Researcher: The target is the ribonuclease P protein component: MAENTRFRPGQRLHQASEFSAVFKNRRVLRSRLFDLHWRSSMPGQELQTSRLGLVIPKRLARRAVMRNLMKRIAREAFRHRLVMLPPMDLVLKLARKPALIPGEPGLVHPADKVFRQQLAEEIDALLLSLPGVAAHAVRADAPLKAD

The starting minibinder is: MLKKMTKEEERRFYQLQSQFFFSYRVFRRALERAAREGSGESAEELEILRRAFRESARAFFEFFQEREEE

Backbone model:
């Protein structure tokens, strides 16, 4: 009971076929570190809510603490924006090795506050770049909100 | 991996970064205000801010892609 109240299975992509469906849609927003793949509702079948899948390859983030940090930041950013997003399936994929500043080789520590801040803002910026976000946030059929 | 920046590229990087963070925060705050009842920008006003934010974000992130493909 308590585990179910904290668990959000409807917010996650579960099956490989669901991930594949998003990738085959070929719609992607790119940032410095991430590719955000997305698809909207299909004709005749509406999504109830947005869902998130994460792909963080070990070859780009060898340390488990780094991969877990990225997952936590991504899930928090997604949960924070869930009400503002039109229903979509999203796959956030790490596409490049983490770096704090471009062209500066070296170790990026997961505990670095600047790195964490840049990660969080980069992911949030990708989410806010999705089509329909501005219109969905206003909720045009909500008269109390839309003056 | 990205190459080291020249002085001109470094100036451009910080200019793009500053524009990105500014426009991102402006749009984010306006969006959050509109999501609250009884306040905030209209959908049209938000779309104008979103376009400005997307333009700055595109320019900033494309800076990295150009440098990788050299």
């Amino acid at each position: 009971m308590a585990e179910n109240t904290r668990f959000r299975p409807g917010q996650r992509l579960h099956q490989a076929s669901e991930f594949s469906a998003v990738f085959k849609n070929r719609r992607v927003l790119r940032s410095r570190l991430f590719d955000l793949h997305w698809r909207s509702s299909m004709p005749g079948q509406e999504l109830q809510t947005s869902r998130l899948g994460l792909v963080i390859p070990k070859r780009l983030a060898r340390r488990a603490v780094m991969r877990n940090l990225m997952k936590r930041i991504a899930r928090e950013a997604f949960r924070h924006r869930l009400v503002m997003l039109p229903p979509m399936d999203l796959v956030l994929k790490l596409a490049r090795k983490p770096a704090l500043i471009p062209g500066e080789p070296g170790l990026v520590h997961p505990a670095d506050k600047v790195f964490r801040q840049q990660l969080a803002e980069e992911i949030d910026a990708l989410l806010l770049s999705l089509p329909g976000v501005a219109a969905h946030a206003v909720r045009a059929d909500a008269p109390l909100k839309a003056d | 991996m990205l190459k080291k920046m020249t002085k001109e590229e470094e100036r451009r990087f910080y200019q793009l970064q500053s524009q990105f963070f500014f426009s991102y925060r402006v749009f984010r705050r306006a969006l959050e205000r509109a999501a609250r009842e009884g306040s905030g920008e209209s959908a049209e006003e938000l779309e104008i801010l979103r376009r400005a934010f997307r333009e700055s974000a595109r320019a900033f992130f494309e800076f990295f892609q150009e440098r990788e493909e050299e």

Modeller: All structures and effects on binding here are computed guesses, presumably reasonable, but not measurements.

Researcher: What does the binder swap p.Glu32Gln do to complex formation?

Modeller: Complex formation is predicted to be disfavoured. Glu32, in the binder's first helix, forms a salt bridge with target Arg81. Neutral glutamine only grazes target Met84, so the lost charge pair probably explains the drop.

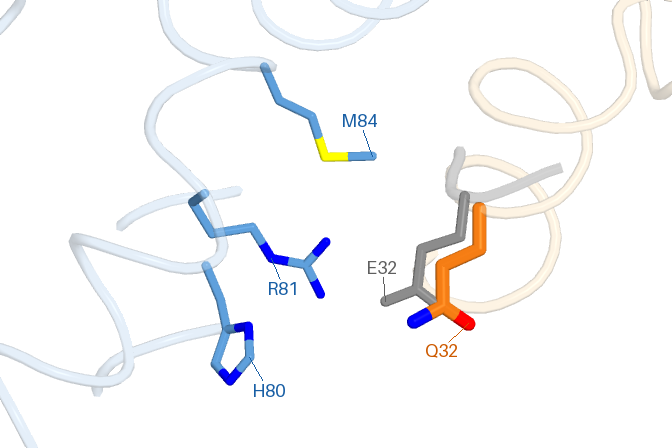
The p.Glu32Gln swap near target His80, Arg81 and Met84, with the old side chain gray, the new orange and target residues blue. These views use one predicted model apiece and draw its polar contacts as dashes; the text goes by what most predictions agree on, which may be fewer bonds.

Researcher: I'm considering ordering p.Phe13Tyr. Does it bind better or worse?

Modeller: Neither; predicted binding is about the same. Either ring rests on target Pro102 from the first helix, and the hydroxyl adds no evident contact. The parent sequence stays.

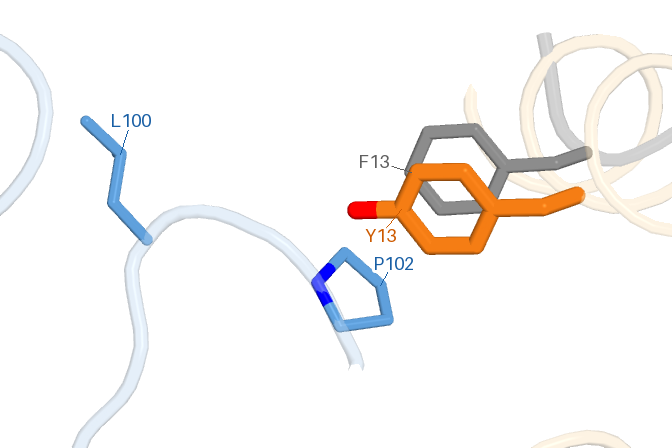
The p.Phe13Tyr swap beside target Leu100 and Pro102.

Researcher: Is p.Phe53Tyr an upgrade?

Modeller: No, it's a large predicted downgrade. Phe53, in the binder's second helix, lies against target Ala125 and Leu128, and the mutant cannot be placed reliably. This nonpolar patch may accommodate a hydroxyl poorly.

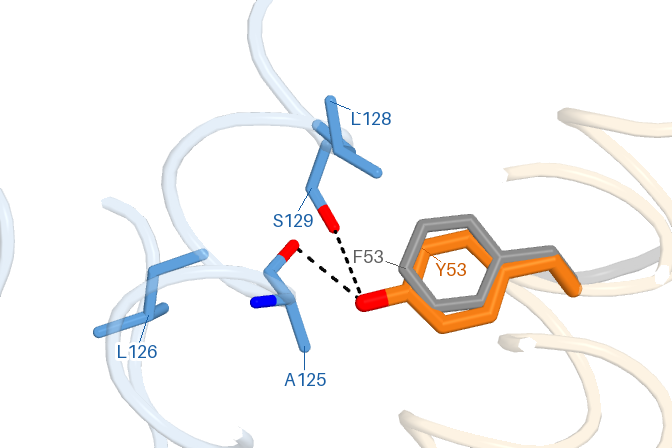
The p.Phe53Tyr swap with target Ala125, Leu128 and Ser129.

Researcher: True or false: p.Arg28Glu with p.Arg50Lys makes a weaker binder.

Modeller: True, it is predicted to be far weaker, with no dependable binding position. Binder Arg28 touches target Leu128 near the like-charged Arg81, while binder Arg50 hydrogen-bonds to the target backbone at Ser129 and Leu130. Glutamate might relieve the repulsion, but both replacements are shorter, and either could be responsible.

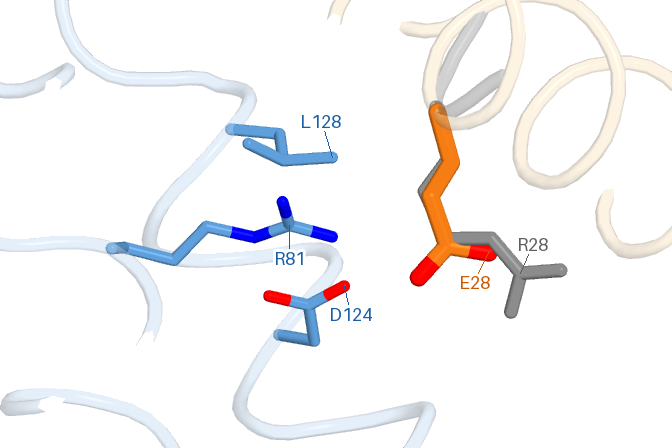
The p.Arg28Glu swap, overlaid on the parent's pose, near target Arg81, Asp124 and Leu128.

Researcher: Would p.Arg25Met, p.Glu32His and p.Leu46Met together be worth keeping?

Modeller: No, predicted binding declines sharply, leaving the complex uncertain. Binder Arg25 and Glu32 pair with target Glu121 and Arg81 respectively, whereas binder Leu46 just brushes target Ala134 and Val138. Removing both charge pairs is a plausible cause, though nothing is isolated.

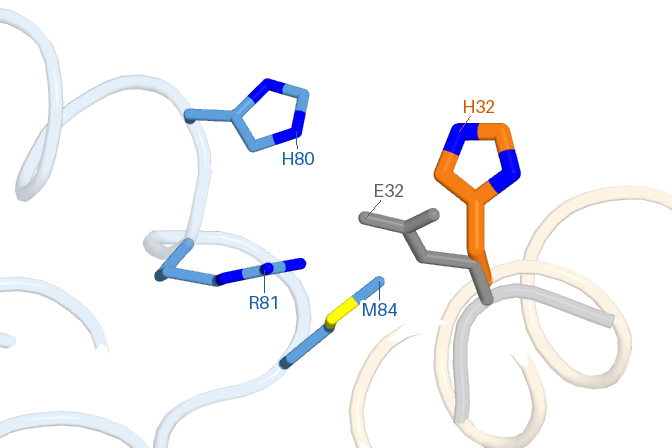
The p.Glu32His swap, overlaid on the parent's pose, near target His80, Arg81 and Met84.

Researcher: Could p.Tyr24Lys with p.Phe61Tyr weaken the interaction?

Modeller: Yes, it is expected to weaken greatly, and no convincing arrangement emerges. Binder Tyr24 covers target Glu121, Asp124, Ala125 and Leu128, hydrogen-bonding to Asp124, while binder Phe61 meets the target's Ser31 and Arg32 loop. Lysine may fill the ring's place poorly, but this mutant cannot separate the swaps.

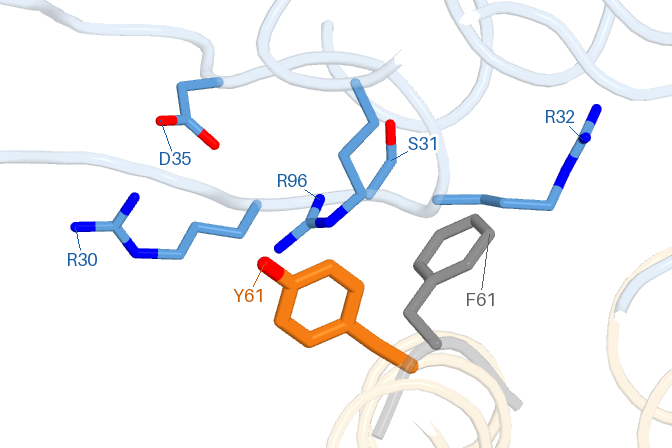
The p.Phe61Tyr swap, overlaid on the parent's pose, near target Ser31 and Arg32.

Researcher: Predict the effect of p.Arg28Trp with p.Phe53His.

Modeller: Complex formation is predicted to be strongly disfavoured. Both original residues touch target Leu128, and the mutant has no trustworthy placement. Bulky tryptophan might crowd that patch, or polar histidine might cover it poorly.

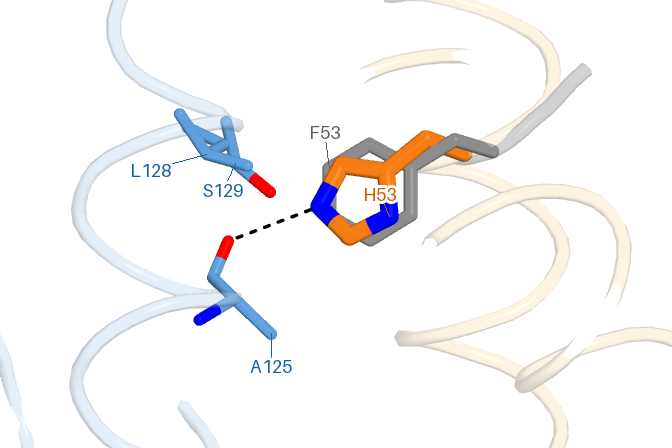
The p.Phe53His swap with target Ala125, Leu128 and Ser129.

Researcher: If I order p.Met1Gly with p.Ala43Leu, should I expect better or worse binding?

Modeller: Better; predicted binding improves, and this becomes the parent sequence. In the binder's second helix, Ala43 skims target Ala134, Ala135 and Val138, whereas leucine settles against Ala134. Binder Phe21 also gains contact with target Gln118, and binder Leu31 with target Ala134. Position 1 makes no lasting contact either way, so added hydrophobic packing is a likely, but unisolated, cause.

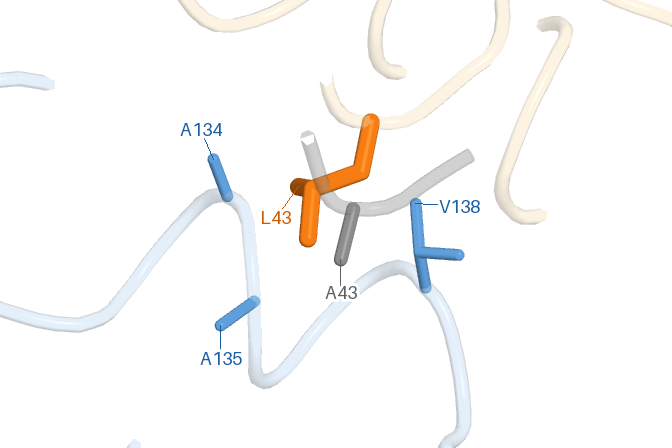
The p.Ala43Leu swap beside target Ala134, Ala135 and Val138.

Researcher: Is p.Leu2Met with p.Arg25Leu an upgrade over that parent sequence?

Modeller: No, it's a predicted downgrade. In the binder's opening loop, methionine keeps contact with target Pro102 and adds Gly103. But binder Leu25 loses arginine's salt bridge to target Glu121, which may contribute. Binder Phe21 also leaves target Gln118 and Glu121, and binder Phe61 leaves target Arg32.

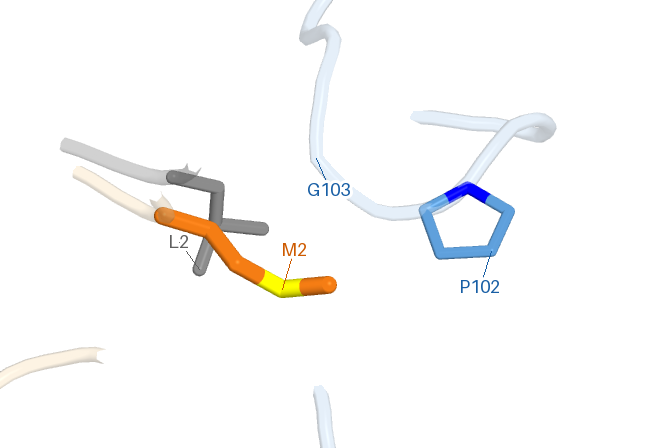
The p.Leu2Met swap beside target Pro102 and Gly103.

Researcher: True or false: p.Phe53Tyr with p.Phe64Glu weakens binding.

Modeller: True, modelled binding is weaker. Binder Tyr53 hydrogen-bonds to target Ser129 and the Ala125 backbone but gives up packing against Leu128. Binder Glu64 retains contact with target Arg32 and Pro102, adding a salt bridge to Arg32. The new bonds may not repay the cost of taking polar groups out of water.

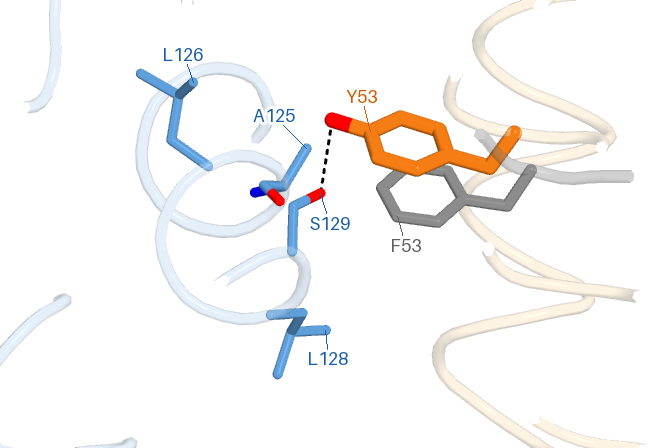
The p.Phe53Tyr swap among target Ala125, Leu126, Leu128 and Ser129.

Researcher: If adopted together, would p.Tyr24Leu, p.Glu32Asp and p.Phe53Tyr be worth keeping?

Modeller: No, predicted binding falls steeply, without a reliable complex. Leucine cannot make tyrosine's hydrogen bond to target Asp124, aspartate has less reach toward target Arg81, and p.Phe53Tyr already fares badly alone. Any of these could contribute.

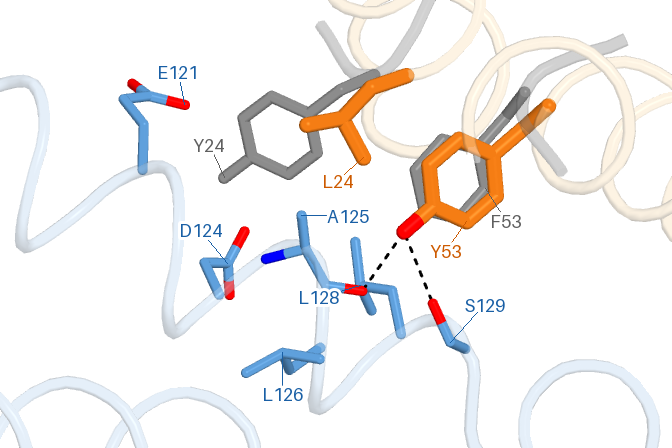
The p.Tyr24Leu and p.Phe53Tyr swaps with target Asp124, Ala125 and Leu128.

Researcher: Could p.Tyr24Lys alone weaken the interaction?

Modeller: Yes, severe weakening is predicted, and the binder's placement becomes uncertain. Target Glu121 and Asp124 might seem to invite a positive charge, but flexible lysine apparently cannot replace a ring that both packs and hydrogen-bonds.

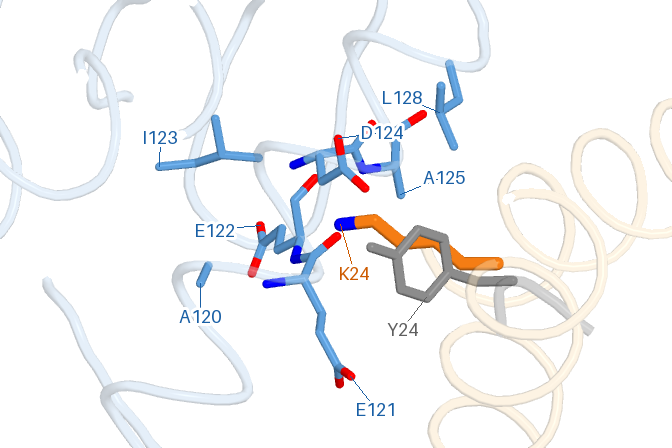
The p.Tyr24Lys swap, overlaid on the parent's pose, near target Glu121, Asp124 and Ala125.

Researcher: How does p.Tyr14Trp affect complex formation?

Modeller: It is predicted to leave it essentially unaffected. The larger first-helix ring turns a glancing touch on target Ile101 into packing, and binder Leu43 reaches target Ala135, but without clear benefit. The swap is not kept.

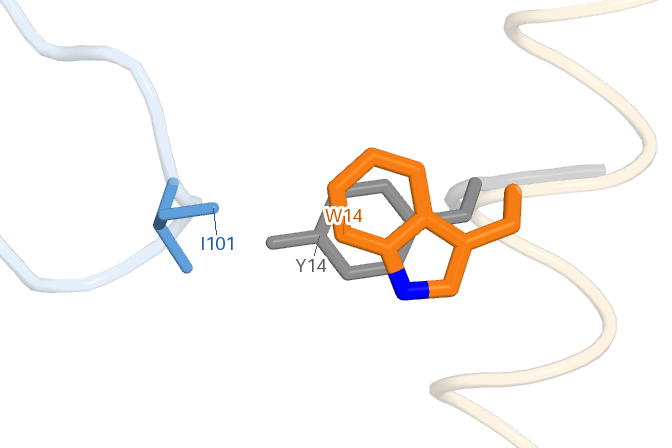
The p.Tyr14Trp swap beside target Ile101.

Researcher: Before I order p.Phe21Arg, does it bind better or worse?

Modeller: Better, by prediction, and it joins the parent sequence. Binder Phe21 lies against target Gln118 and Glu121; arginine instead forms a salt bridge with Glu121, probably suiting this polar surface better. Elsewhere, binder Leu31 and Leu43 gain packing against target Val133 and Ala135 respectively, and binder Arg50 bonds to the backbone of target Leu130.

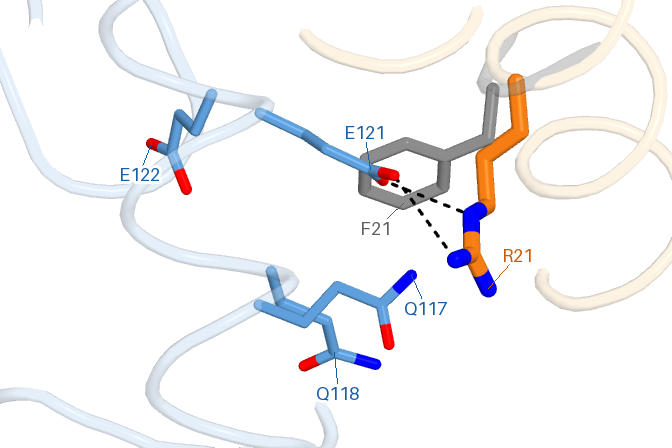
The p.Phe21Arg swap near target Gln118, Glu121 and Glu122.

Researcher: Is p.Leu31Ile an upgrade?

Modeller: No, it's a predicted sideways move, so leucine stays. From the first helix, isoleucine keeps target Val133 and Ala137 but loses Met84. This hydrophobic patch seems to tolerate either shape.

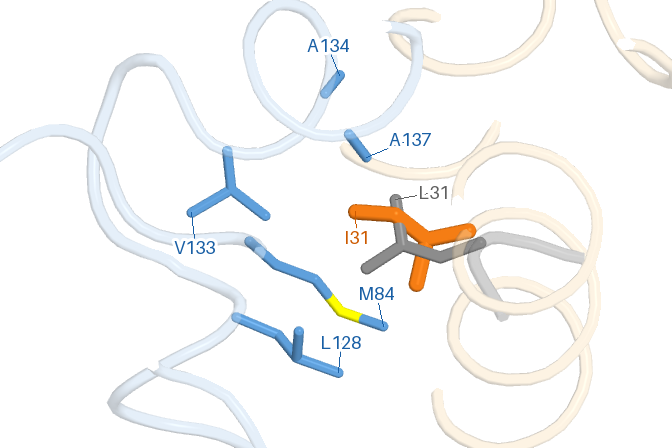
The p.Leu31Ile swap with target Met84, Val133 and Ala137.

Researcher: True or false: combining p.Phe13Tyr, p.Tyr24His and p.Arg50Gln weakens binding.

Modeller: False, predicted binding strengthens, and all three enter the parent sequence. Binder Tyr13 keeps target Pro102 and adds packing and a backbone hydrogen bond at Ile101. Binder His24 covers less than tyrosine but still touches target Ala125 and hydrogen-bonds to Asp124. Binder Gln50 bonds to the target backbone at Leu128 and Leu130, rather than Ser129 and Leu130.

Binder Phe20 and Arg21 gain packing against target Glu121, and binder Arg28 against target Arg81, although binder Arg25 loses its salt bridge. No single swap can take the credit.

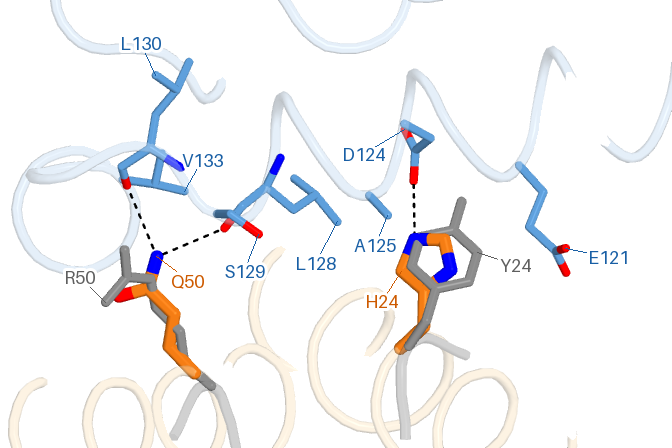
The p.Tyr24His and p.Arg50Gln swaps with target Asp124, Ala125, Leu128 and Leu130.

Researcher: Would p.Lys3Ile, p.Glu32Thr and p.Leu46Phe together be worth keeping?

Modeller: No, computed binding declines. Binder position 3 loses a faint touch on target Pro105, and position 46 meets target Ala134 either way. Binder Thr32 loses both the salt bridge to target Arg81 and contact with Met84. That echoes p.Glu32Gln, making it the likeliest cause.

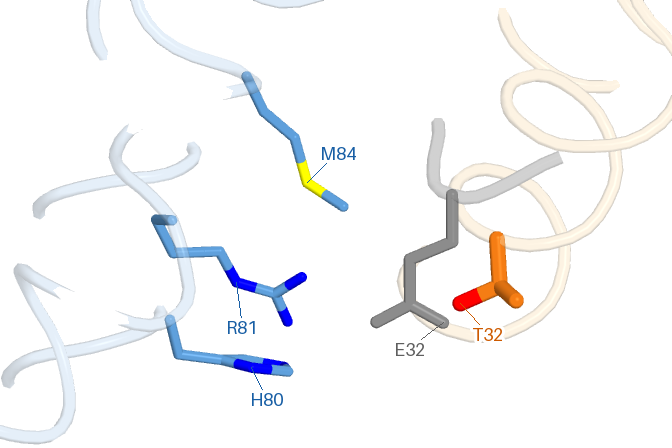
The p.Glu32Thr swap near target His80, Arg81 and Met84.

Researcher: Which design is best overall?

Modeller: The one carrying p.Met1Gly, p.Phe13Tyr, p.Phe21Arg, p.Tyr24His, p.Ala43Leu and p.Arg50Gln, predicted to bind far better than the start: GLKKMTKEEERRYYQLQSQFRFSHRVFRRALERAAREGSGESLEELEILQRAFRESARAFFEFFQEREEE

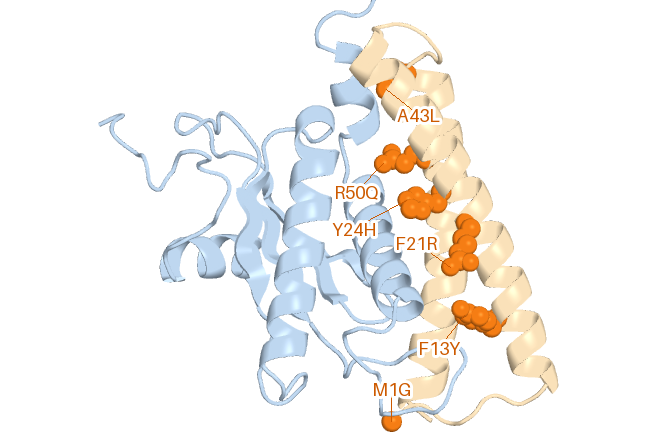
The final complex, with the target pale blue, the binder pale orange and changed side chains as orange spheres.

Researcher: What does this target want from a binder?

Modeller: The predictions favour hydrophobic packing flanked by matched charges. Binder Phe20, Phe27 and Phe53 cover the target's Ala125 and Leu128 patch, while aliphatic side chains at binder positions 31 and 43 meet the target helix from Val133 to Ala137. Binder Arg21 pairs with target Glu121, and binder Glu32 with target Arg81.

They also favour a hydrogen-bonding ring at binder position 24, facing target Asp124. Histidine serves there in combination with binder Tyr13 and Gln50, which bond to the target's backbone.

They argue against lysine at binder position 24, polar rings at 53 and removing the charge at 32. Extra contacts alone do not guarantee better predicted binding.